# Reshaping a minibinder against restriction endonuclease subunit S

Target, restriction endonuclease subunit S from Bacillota (possibly one domain of it): MSEVTTCFDNLRVPVTASDRVPGKIPYYGANGIQDYVSGYTHSGEFVLIAEDGANDLNDYPIQYVNGAIWVNNHAHVIAGYKEKLENKFLSYSLKTVKMSTFIVGSGRSKLNLKALLEIPISMPNHDEQCCIGKFIETIDKTITLHQ

Starting binder, 73 residues: SEEAFNALYRRVMRMVDGFVEKLKGRGVDDPDIKFPVYSHAQKKLRKLRRRLFGDDGEDEEEAEERLRRELRQ

Modelled complex:
Amino acid sequence: MSEVTTCFDNLRVPVTASDRVPGKIPYYGANGIQDYVSGYTHSGEFVLIAEDGANDLNDYPIQYVNGAIWVNNHAHVIAGYKEKLENKFLSYSLKTVKMSTFIVGSGRSKLNLKALLEIPISMPNHDEQCCIGKFIETIDKTITLHQ
Amino acid sequence: SEEAFNALYRRVMRMVDGFVEKLKGRGVDDPDIKFPVYSHAQKKLRKLRRRLFGDDGEDEEEAEERLRRELRQ
Repeated sequence: MSEVTTCFDNLRVPVTASDRVPGKIPYYGANGIQDYVSGYTHSGEFVLIAEDGANDLNDYPIQYVNGAIWVNNHAHVIAGYKEKLENKFLSYSLKTVKMSTFIVGSGRSKLNLKALLEIPISMPNHDEQCCIGKFIETIDKTITLHQ
Repeated sequence: SEEAFNALYRRVMRMVDGFVEKLKGRGVDDPDIKFPVYSHAQKKLRKLRRRLFGDDGEDEEEAEERLRRELRQ
């Protein structure tokens, strides 16, 4: 994974709830959106994956995002290299990984950056990655519409 | 109703089978590439089943391992 991804963890900024300025930008923690704030730490297409504090290791917190977001220090922020690793495909591939294999620590589970970058990902060519990503979105919409 | 869920399950799995056949026609028949597609659909459907009918105690790891074995054959 490390040869096809860029890490943007250095831009993360934690803000306590009382210090947050309300707005429309999603504020992300380990398990997804915690709040909506004014301003952003990252803008673009990213995959967020819990570093620590994941609620469920069998439904590991991974989000695809595209836009302006604020990310605290409890989720990793990564993106695939353009035309090498498509980000929707990356998010779905990571969701199939048994994260307990890569998590270290006692008491509170932590997926550190080194372990994240060592996760093996099987990669068809970029066009097939895009097709797979679009198909998986279609599956999600189909299932949601029957709710 | 359980009947509606089973109909949805079959519909989704037919869509996945059809898509995987398209990948095969393009030369993509690697189990490690097919697994994420099947796994995503099955996980979503199992999650929906639990929400609709309650936790049945099914082990996600066993289901995923069974899927991996089927795709590697």

The site was mostly helical. Binder helices 1 and 2 covered a hydrophobic strip of the target (I132, F135, I136, I139, I143), bordered by acidic E128 and D140. Helices 2 and 3 also reached T96 and the target's loop residues D59 and K98.

All structures and binding outcomes here were computed from modelled interfaces, and none was measured. Each step started from the parent sequence, meaning the best design so far. Substitutions are always in the binder, and residues numbered above 73 are always the target's.

## Step 1: L8F + K44R + R51A

L8 lay against H146, K44 paired with D140 and touched I143, and R51 grazed Q147. With these substitutions, predicted affinity rose, and the variant became the parent sequence.

F8 spread across T142, I143 and H146, R44 added a hydrogen bond to T144, and A51 had no lasting contact. The broader ring and arginine's extra hydrogen-bond donors may both have helped.

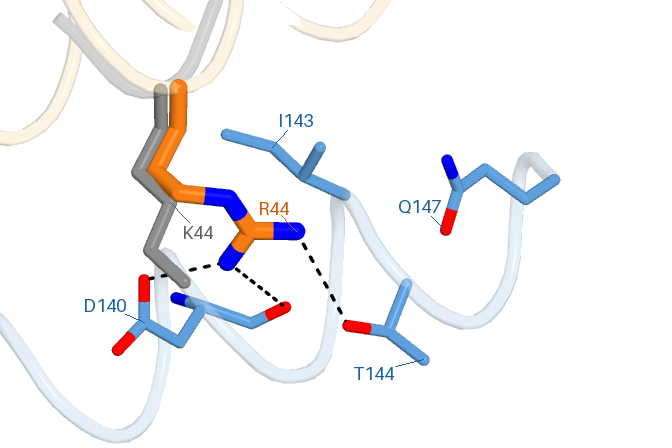
K44R beside target D140, I143, T144 and Q147, with the old side chain gray, the new one orange and target residues blue. The close-ups each come from a single predicted structure, whose polar contacts are dashed; some don't hold up in repeat predictions, and the text doesn't count them.

## Step 2: F8S + R26Y + K43A

F8 covered T142, I143 and H146, R26 brushed E128 and C131, and K43 hydrogen-bonded to the K95 backbone. This variant was predicted to bind far worse.

No reliable binding arrangement emerged. Serine is too small to replace a ring's packing, but any of the substitutions could have contributed.

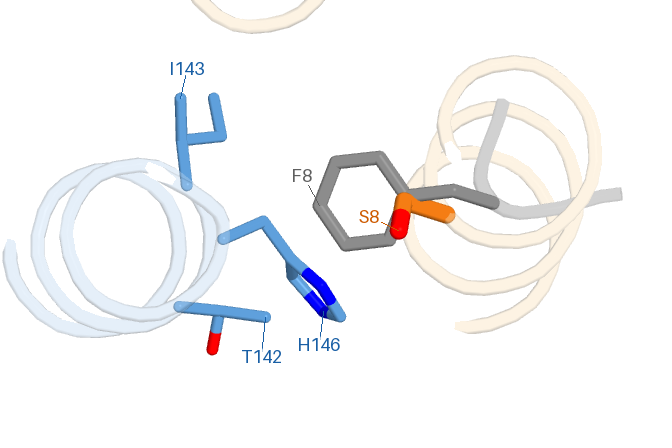
F8S beside target T142, I143 and H146.

## Step 3: V12I + V37F + R44Q

V12 touched I139, V37 touched F135, and R44 engaged D140, I143 and T144. The parent sequence was the better predicted binder by far.

The variant could not be placed with confidence. Crowding by F37 and loss of the charge facing D140 were both plausible causes.

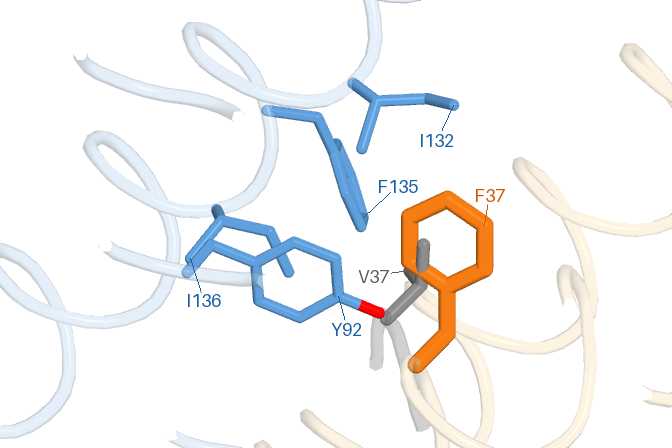
V37F among target Y92, I132, F135 and I136.

## Step 4: F35M + A41S + E61N

F35 rested on T96, A41 skimmed I139 and I143, and E61 formed a salt bridge with K98. Predicted affinity fell sharply.

The variant's position on the target was again uncertain. A hydroxyl beside the isoleucines or the removal of a charge pair might have been costly.

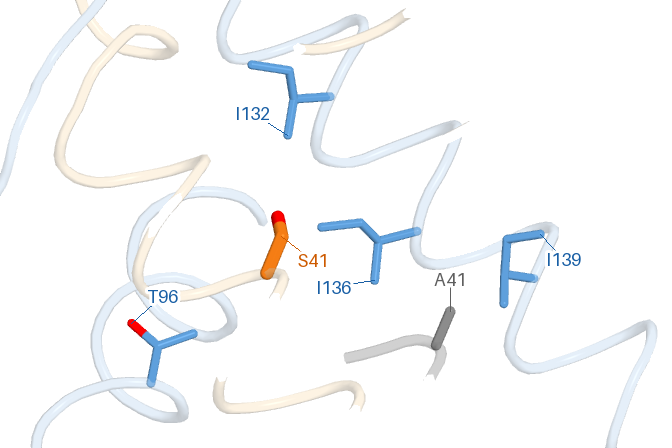
A41S laid onto the earlier design's pose, near target T96, I132, I136 and I139.

## Step 5: R26Y + F35M + E61Q

R26 sat at the edge of E128 and C131, F35 on T96, and E61 opposite K98. The modelled interface bound worse.

Y26 hardly reached E128, M35 kept T96, and Q61 traded its salt bridge for contact with the target's N58. Removing charges that complemented the target may have hurt.

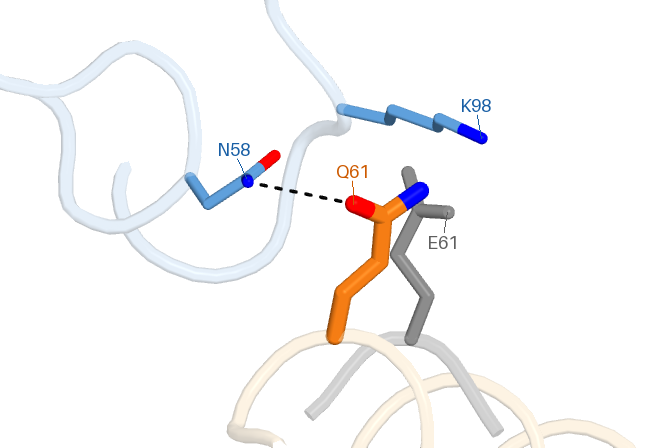
E61Q near target N58 and K98.

## Step 6: F8M + R26Y

F8 packed against T142, I143 and H146, while R26 lightly touched E128 and C131. The prediction strongly favored the parent sequence.

No dependable complex emerged. Since step 5 had produced one despite R26Y, suspicion fell on flexible methionine replacing a flat ring.

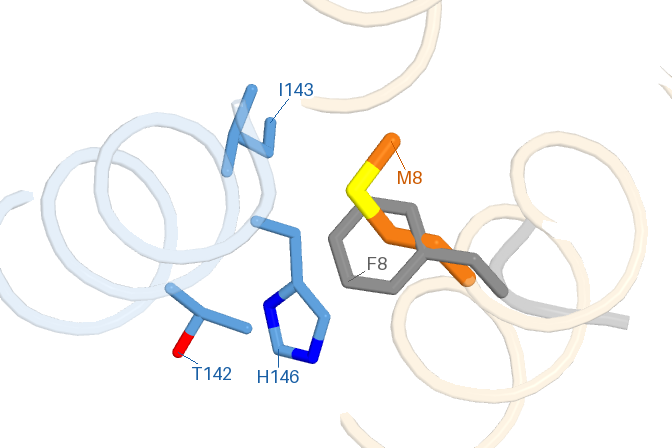
F8M beside target T142, I143 and H146.

## Step 7: M15R + P36I + S39R

M15 lay on I139, P36 touched T96, and S39 only grazed T96. Predicted affinity rose greatly, and this became the parent sequence.

I36 packed against F89, Y92, S93 and T96. R15 hydrogen-bonded to T142 and R39 to the K95 backbone, while binder D30 and D32 gained hydrogen bonds to S122. Isoleucine probably filled this aromatic patch better and suited the helix more than proline, though its effect was not isolated.

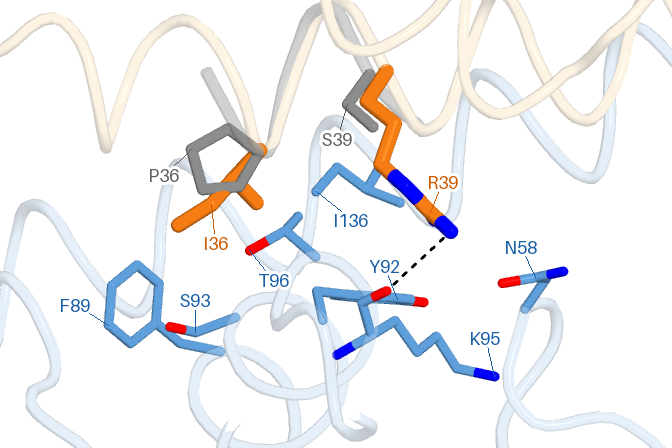
P36I and S39R near target N58, F89, Y92, S93, K95, T96 and I136.

## Step 8: R39E + L48I + L52F

R39 held the K95 backbone and T96, L48 touched I143 and Q147, and L52 brushed Q147. The variant was predicted to bind about as well, so the parent sequence stayed.

E39 kept only T96, I48 kept only Q147, and F52 remained marginal. Tolerance of a charge reversal suggested that R39's hydrogen bond was dispensable.

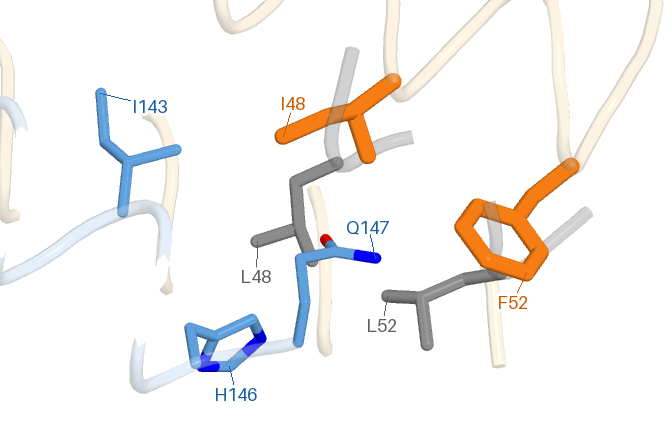
L48I and L52F near target I143, H146 and Q147.

## Step 9: F8L + F19L + L45V

F8 spanned T142, I143 and H146, F19 covered I132 and F135, and L45 met I143. Of the two designs, the parent sequence was expected to bind much better.

L8 retained only H146, L19 only F135, and V45 scarcely reached I143. Each side chain had shrunk, probably leaving the hydrophobic strip underpacked.

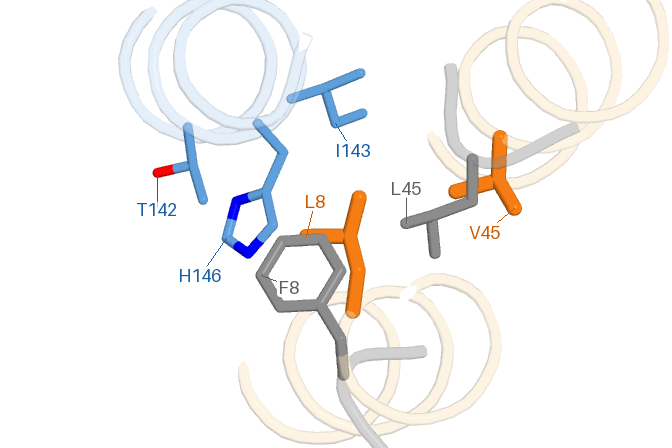
F8L and L45V beside target T142, I143 and H146.

## Step 10: F8H + R15E + E61Q

F8 sat on T142, I143 and H146, R15 bonded to T142, and E61 now just brushed the target's N58. Predicted affinity held roughly level, and nothing was carried forward.

H8 packed on I143 and H146 and hydrogen-bonded to the I143 backbone. E15 touched I139, and Q61 touched the target's N58. Histidine's flat ring apparently could stand in for phenylalanine.

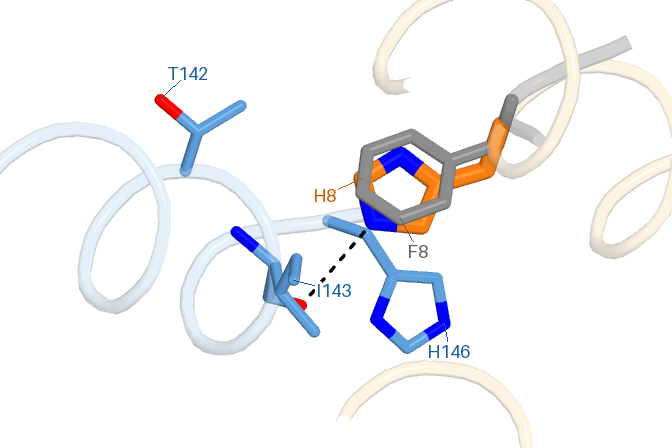
F8H beside target T142, I143 and H146.

## Step 11: R26E + R44Y

R26 now formed a salt bridge with E128, and R44 formed one with D140 while bonding to T144. The resulting interface was predicted to bind worse.

E26 put a negative charge beside E128. Y44 packed against I136, I139, D140 and I143, but binder H40 lost its hold on D140. The added packing apparently could not repay the poorer charge matching.

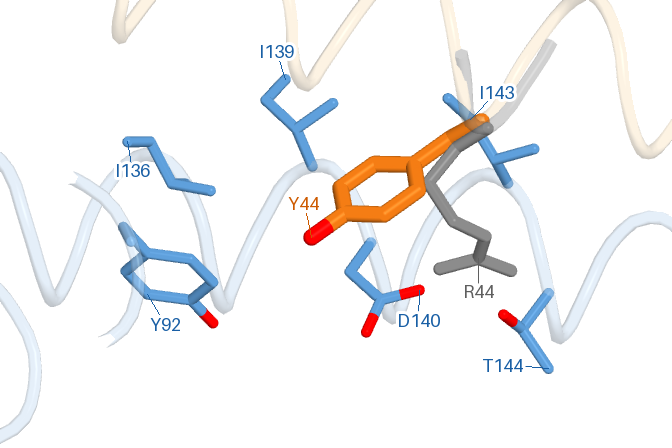
R44Y among target Y92, I136, I139, D140, I143 and T144.

## Step 12: R39M + K43R + R44K

R39 bonded to the K95 backbone, K43 paired with the target's D59, and R44 engaged D140, I143 and T144. Neither design was clearly the better predicted binder, so the parent sequence remained.

M39 touched T96, and R43 took over the K95 bond. K44 kept I143 and T144 without the D140 salt bridge, hinting that a long, positive side chain mattered more than that exact pairing.

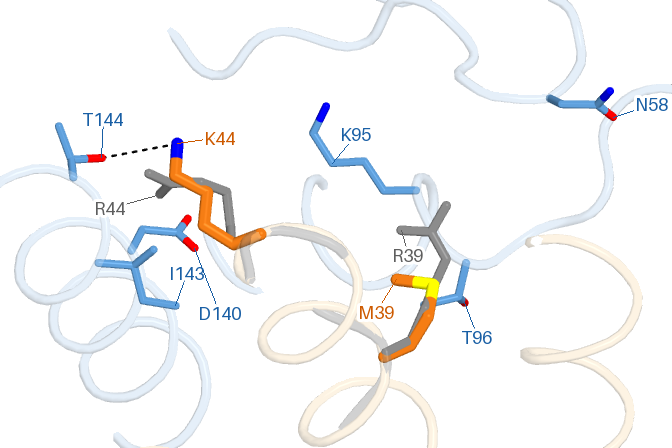
R44K and R39M near target N58, K95, T96, D140, I143 and T144.

## Step 13: D32N + K43R

D32 hydrogen-bonded to S122, and K43 paired with the target's D59. Computed affinity stayed about where it was, and the parent sequence was kept.

N32 preserved the S122 bond, which evidently needed no charge. R43 kept the salt bridge and also bonded to the target's N58 backbone, with no clear net benefit.

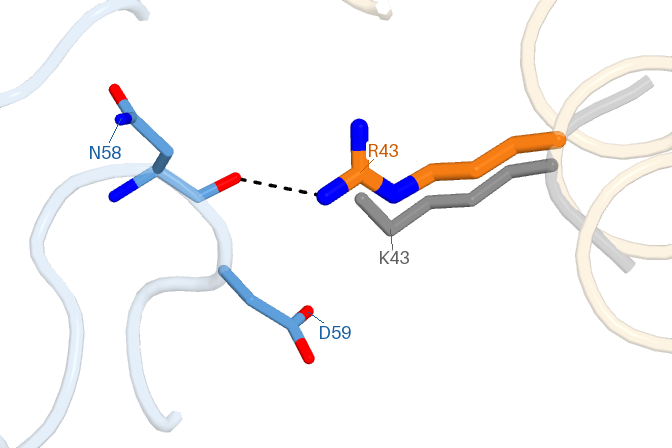
K43R beside target N58 and D59.

## Step 14: F8K + F19W

F8 lay across T142, I143 and H146, and F19 across I132 and F135. This variant's modelled binding was far worse.

K8 bonded to the backbones of I143 and H146 but packed only on H146. W19 left I132 and lay against F135, T138 and I139. Losing the ring at 8, overfilling position 19, or both could explain the drop.

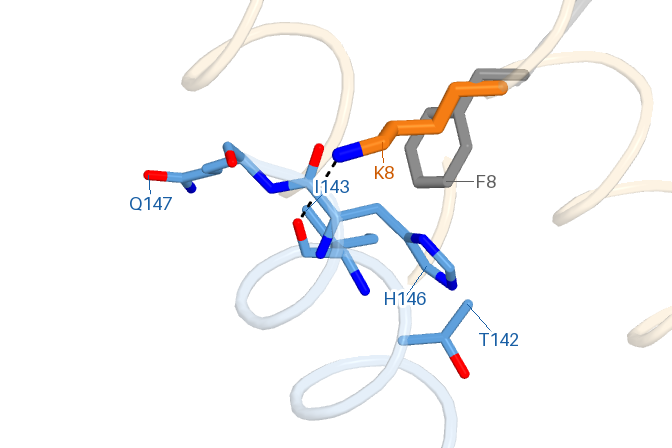
F8K beside target T142, I143, H146 and Q147.

## Step 15: R44T + L52I

R44 engaged D140, I143 and T144, whereas L52 only skimmed Q147. The parent sequence was the better predicted binder.

T44 kept just I143, and I52 made no lasting contact. Short, uncharged threonine was the likelier culprit, since it gave up both D140 and T144.

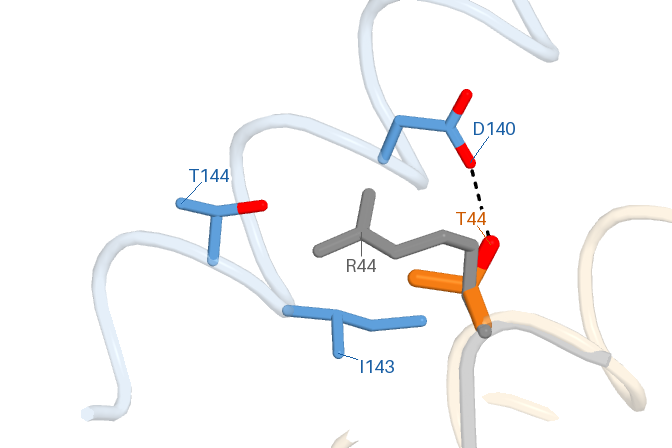
R44T beside target D140, I143 and T144.

## Step 16: K43R + L52Q

K43 paired with the target's D59, and L52 grazed Q147. Predicted affinity rose, making this the new parent sequence.

R43 engaged the target's D59 and N58 backbone, while Q52 had no stable partner. R43 had made the same contacts in step 13 without a gain, so the contacts alone did not explain the improvement.

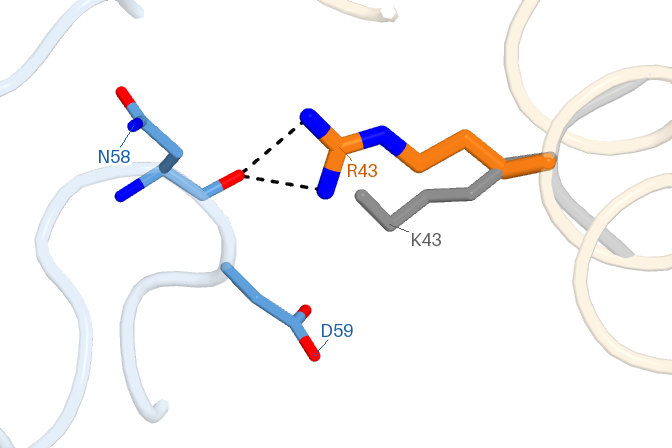
K43R next to target N58 and D59.

## Step 17: R15M + R39A + F53I

R15 bonded to T142, R39 bonded to the K95 backbone and touched T96, and F53 had no regular target contact. The variant was expected to bind no differently and was not kept.

M15 returned to I139, neither A39 nor I53 held the target, and binder R43 switched to the K95 backbone. Losing both arginines so cheaply pointed to I36 as the likely main contributor in step 7.

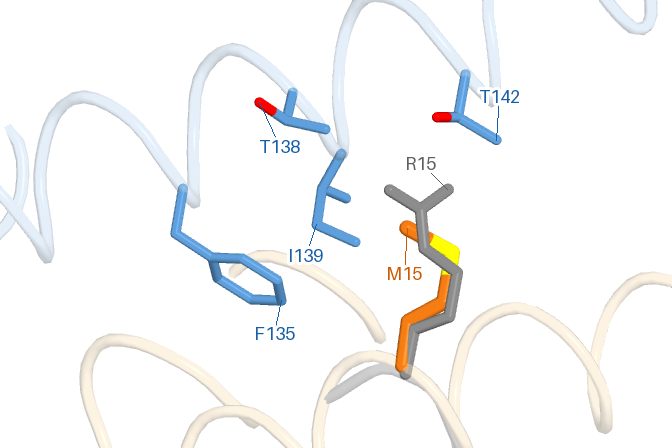
R15M near target F135, T138, I139 and T142.

## Step 18: V12I + A41G + L48A

V12 touched I139, A41 skimmed I139 and I143, and L48 met I143 and Q147. The prediction favored neither design, leaving the parent sequence in place.

I12 extended to T142 and I143, G41 lost contact, and A48 kept Q147. Gains and losses may have cancelled. V12I therefore looked an unlikely sole cause of the drop in step 3.

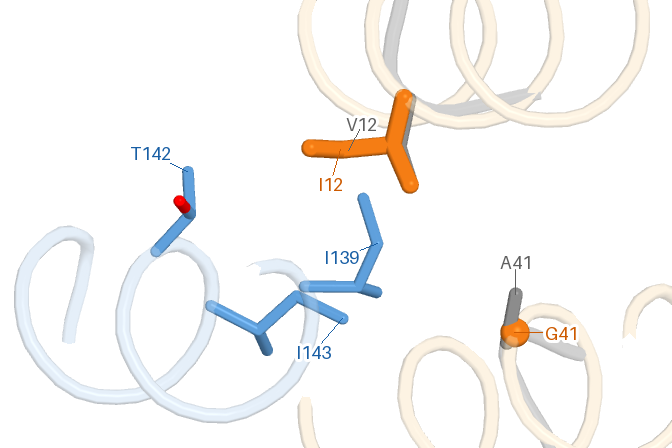
V12I beside target I139, T142 and I143.

## Step 19: L23Q + I36W + E61L

L23 packed on I132, I36 on F89, Y92, S93 and T96, and E61 paired with K98. Predicted affinity fell steeply.

Q23 left I132 and only grazed C131, and L61 lost the salt bridge. W36 reached I132 and I136 but lost T96, and the binder's bonds to S122 disappeared. Tryptophan may have wedged the helix out of place, although the other losses could also have mattered.

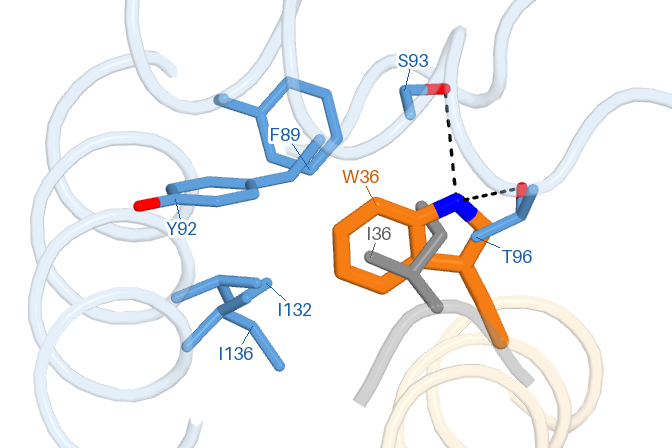
I36W among target F89, Y92, S93, T96, I132 and I136.

## What this target wants from a binder

The best design came from step 16 and carried L8F + M15R + P36I + S39R + K43R + K44R + R51A + L52Q. It had a confidently modelled interface and was predicted to bind far better than the start.

Final binder: SEEAFNAFYRRVMRRVDGFVEKLKGRGVDDPDIKFIVYRHAQRRLRKLRRAQFGDDGEDEEEAEERLRRELRQ

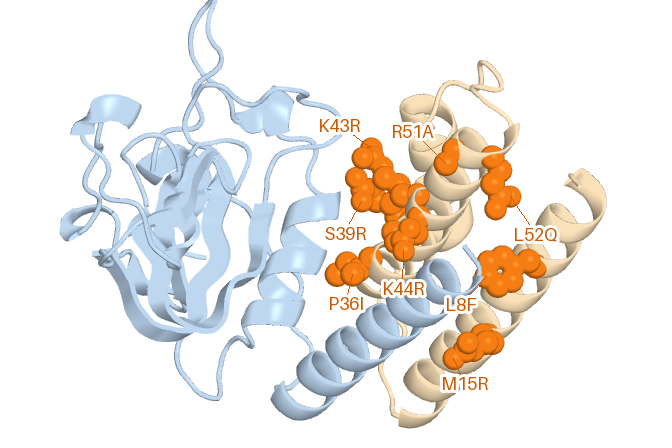
The final complex, with the target pale blue, the binder pale orange and side chains that differ from the start as orange spheres.

Because substitutions came in groups, these preferences are inferences. The predictions favored a flat ring at binder position 8, phenylalanine or histidine, against I143 and H146, and isoleucine at 36 against F89, Y92, S93 and T96. They also favored keeping binder F19, L23, V37 and L45 on the hydrophobic strip.

Around that core, they favored arginine or lysine at 44 near D140 and T144, arginine at 26 facing E128, and a basic residue at 43 near the target's D59. Binder positions 15, 39 and 48 tolerated varied side chains.

The changes to avoid, by these predictions, were losing the ring at 8, removing the positive charge at 26 or 44, shrinking several core residues together, and introducing tryptophan at 19 or 36 or phenylalanine at 37.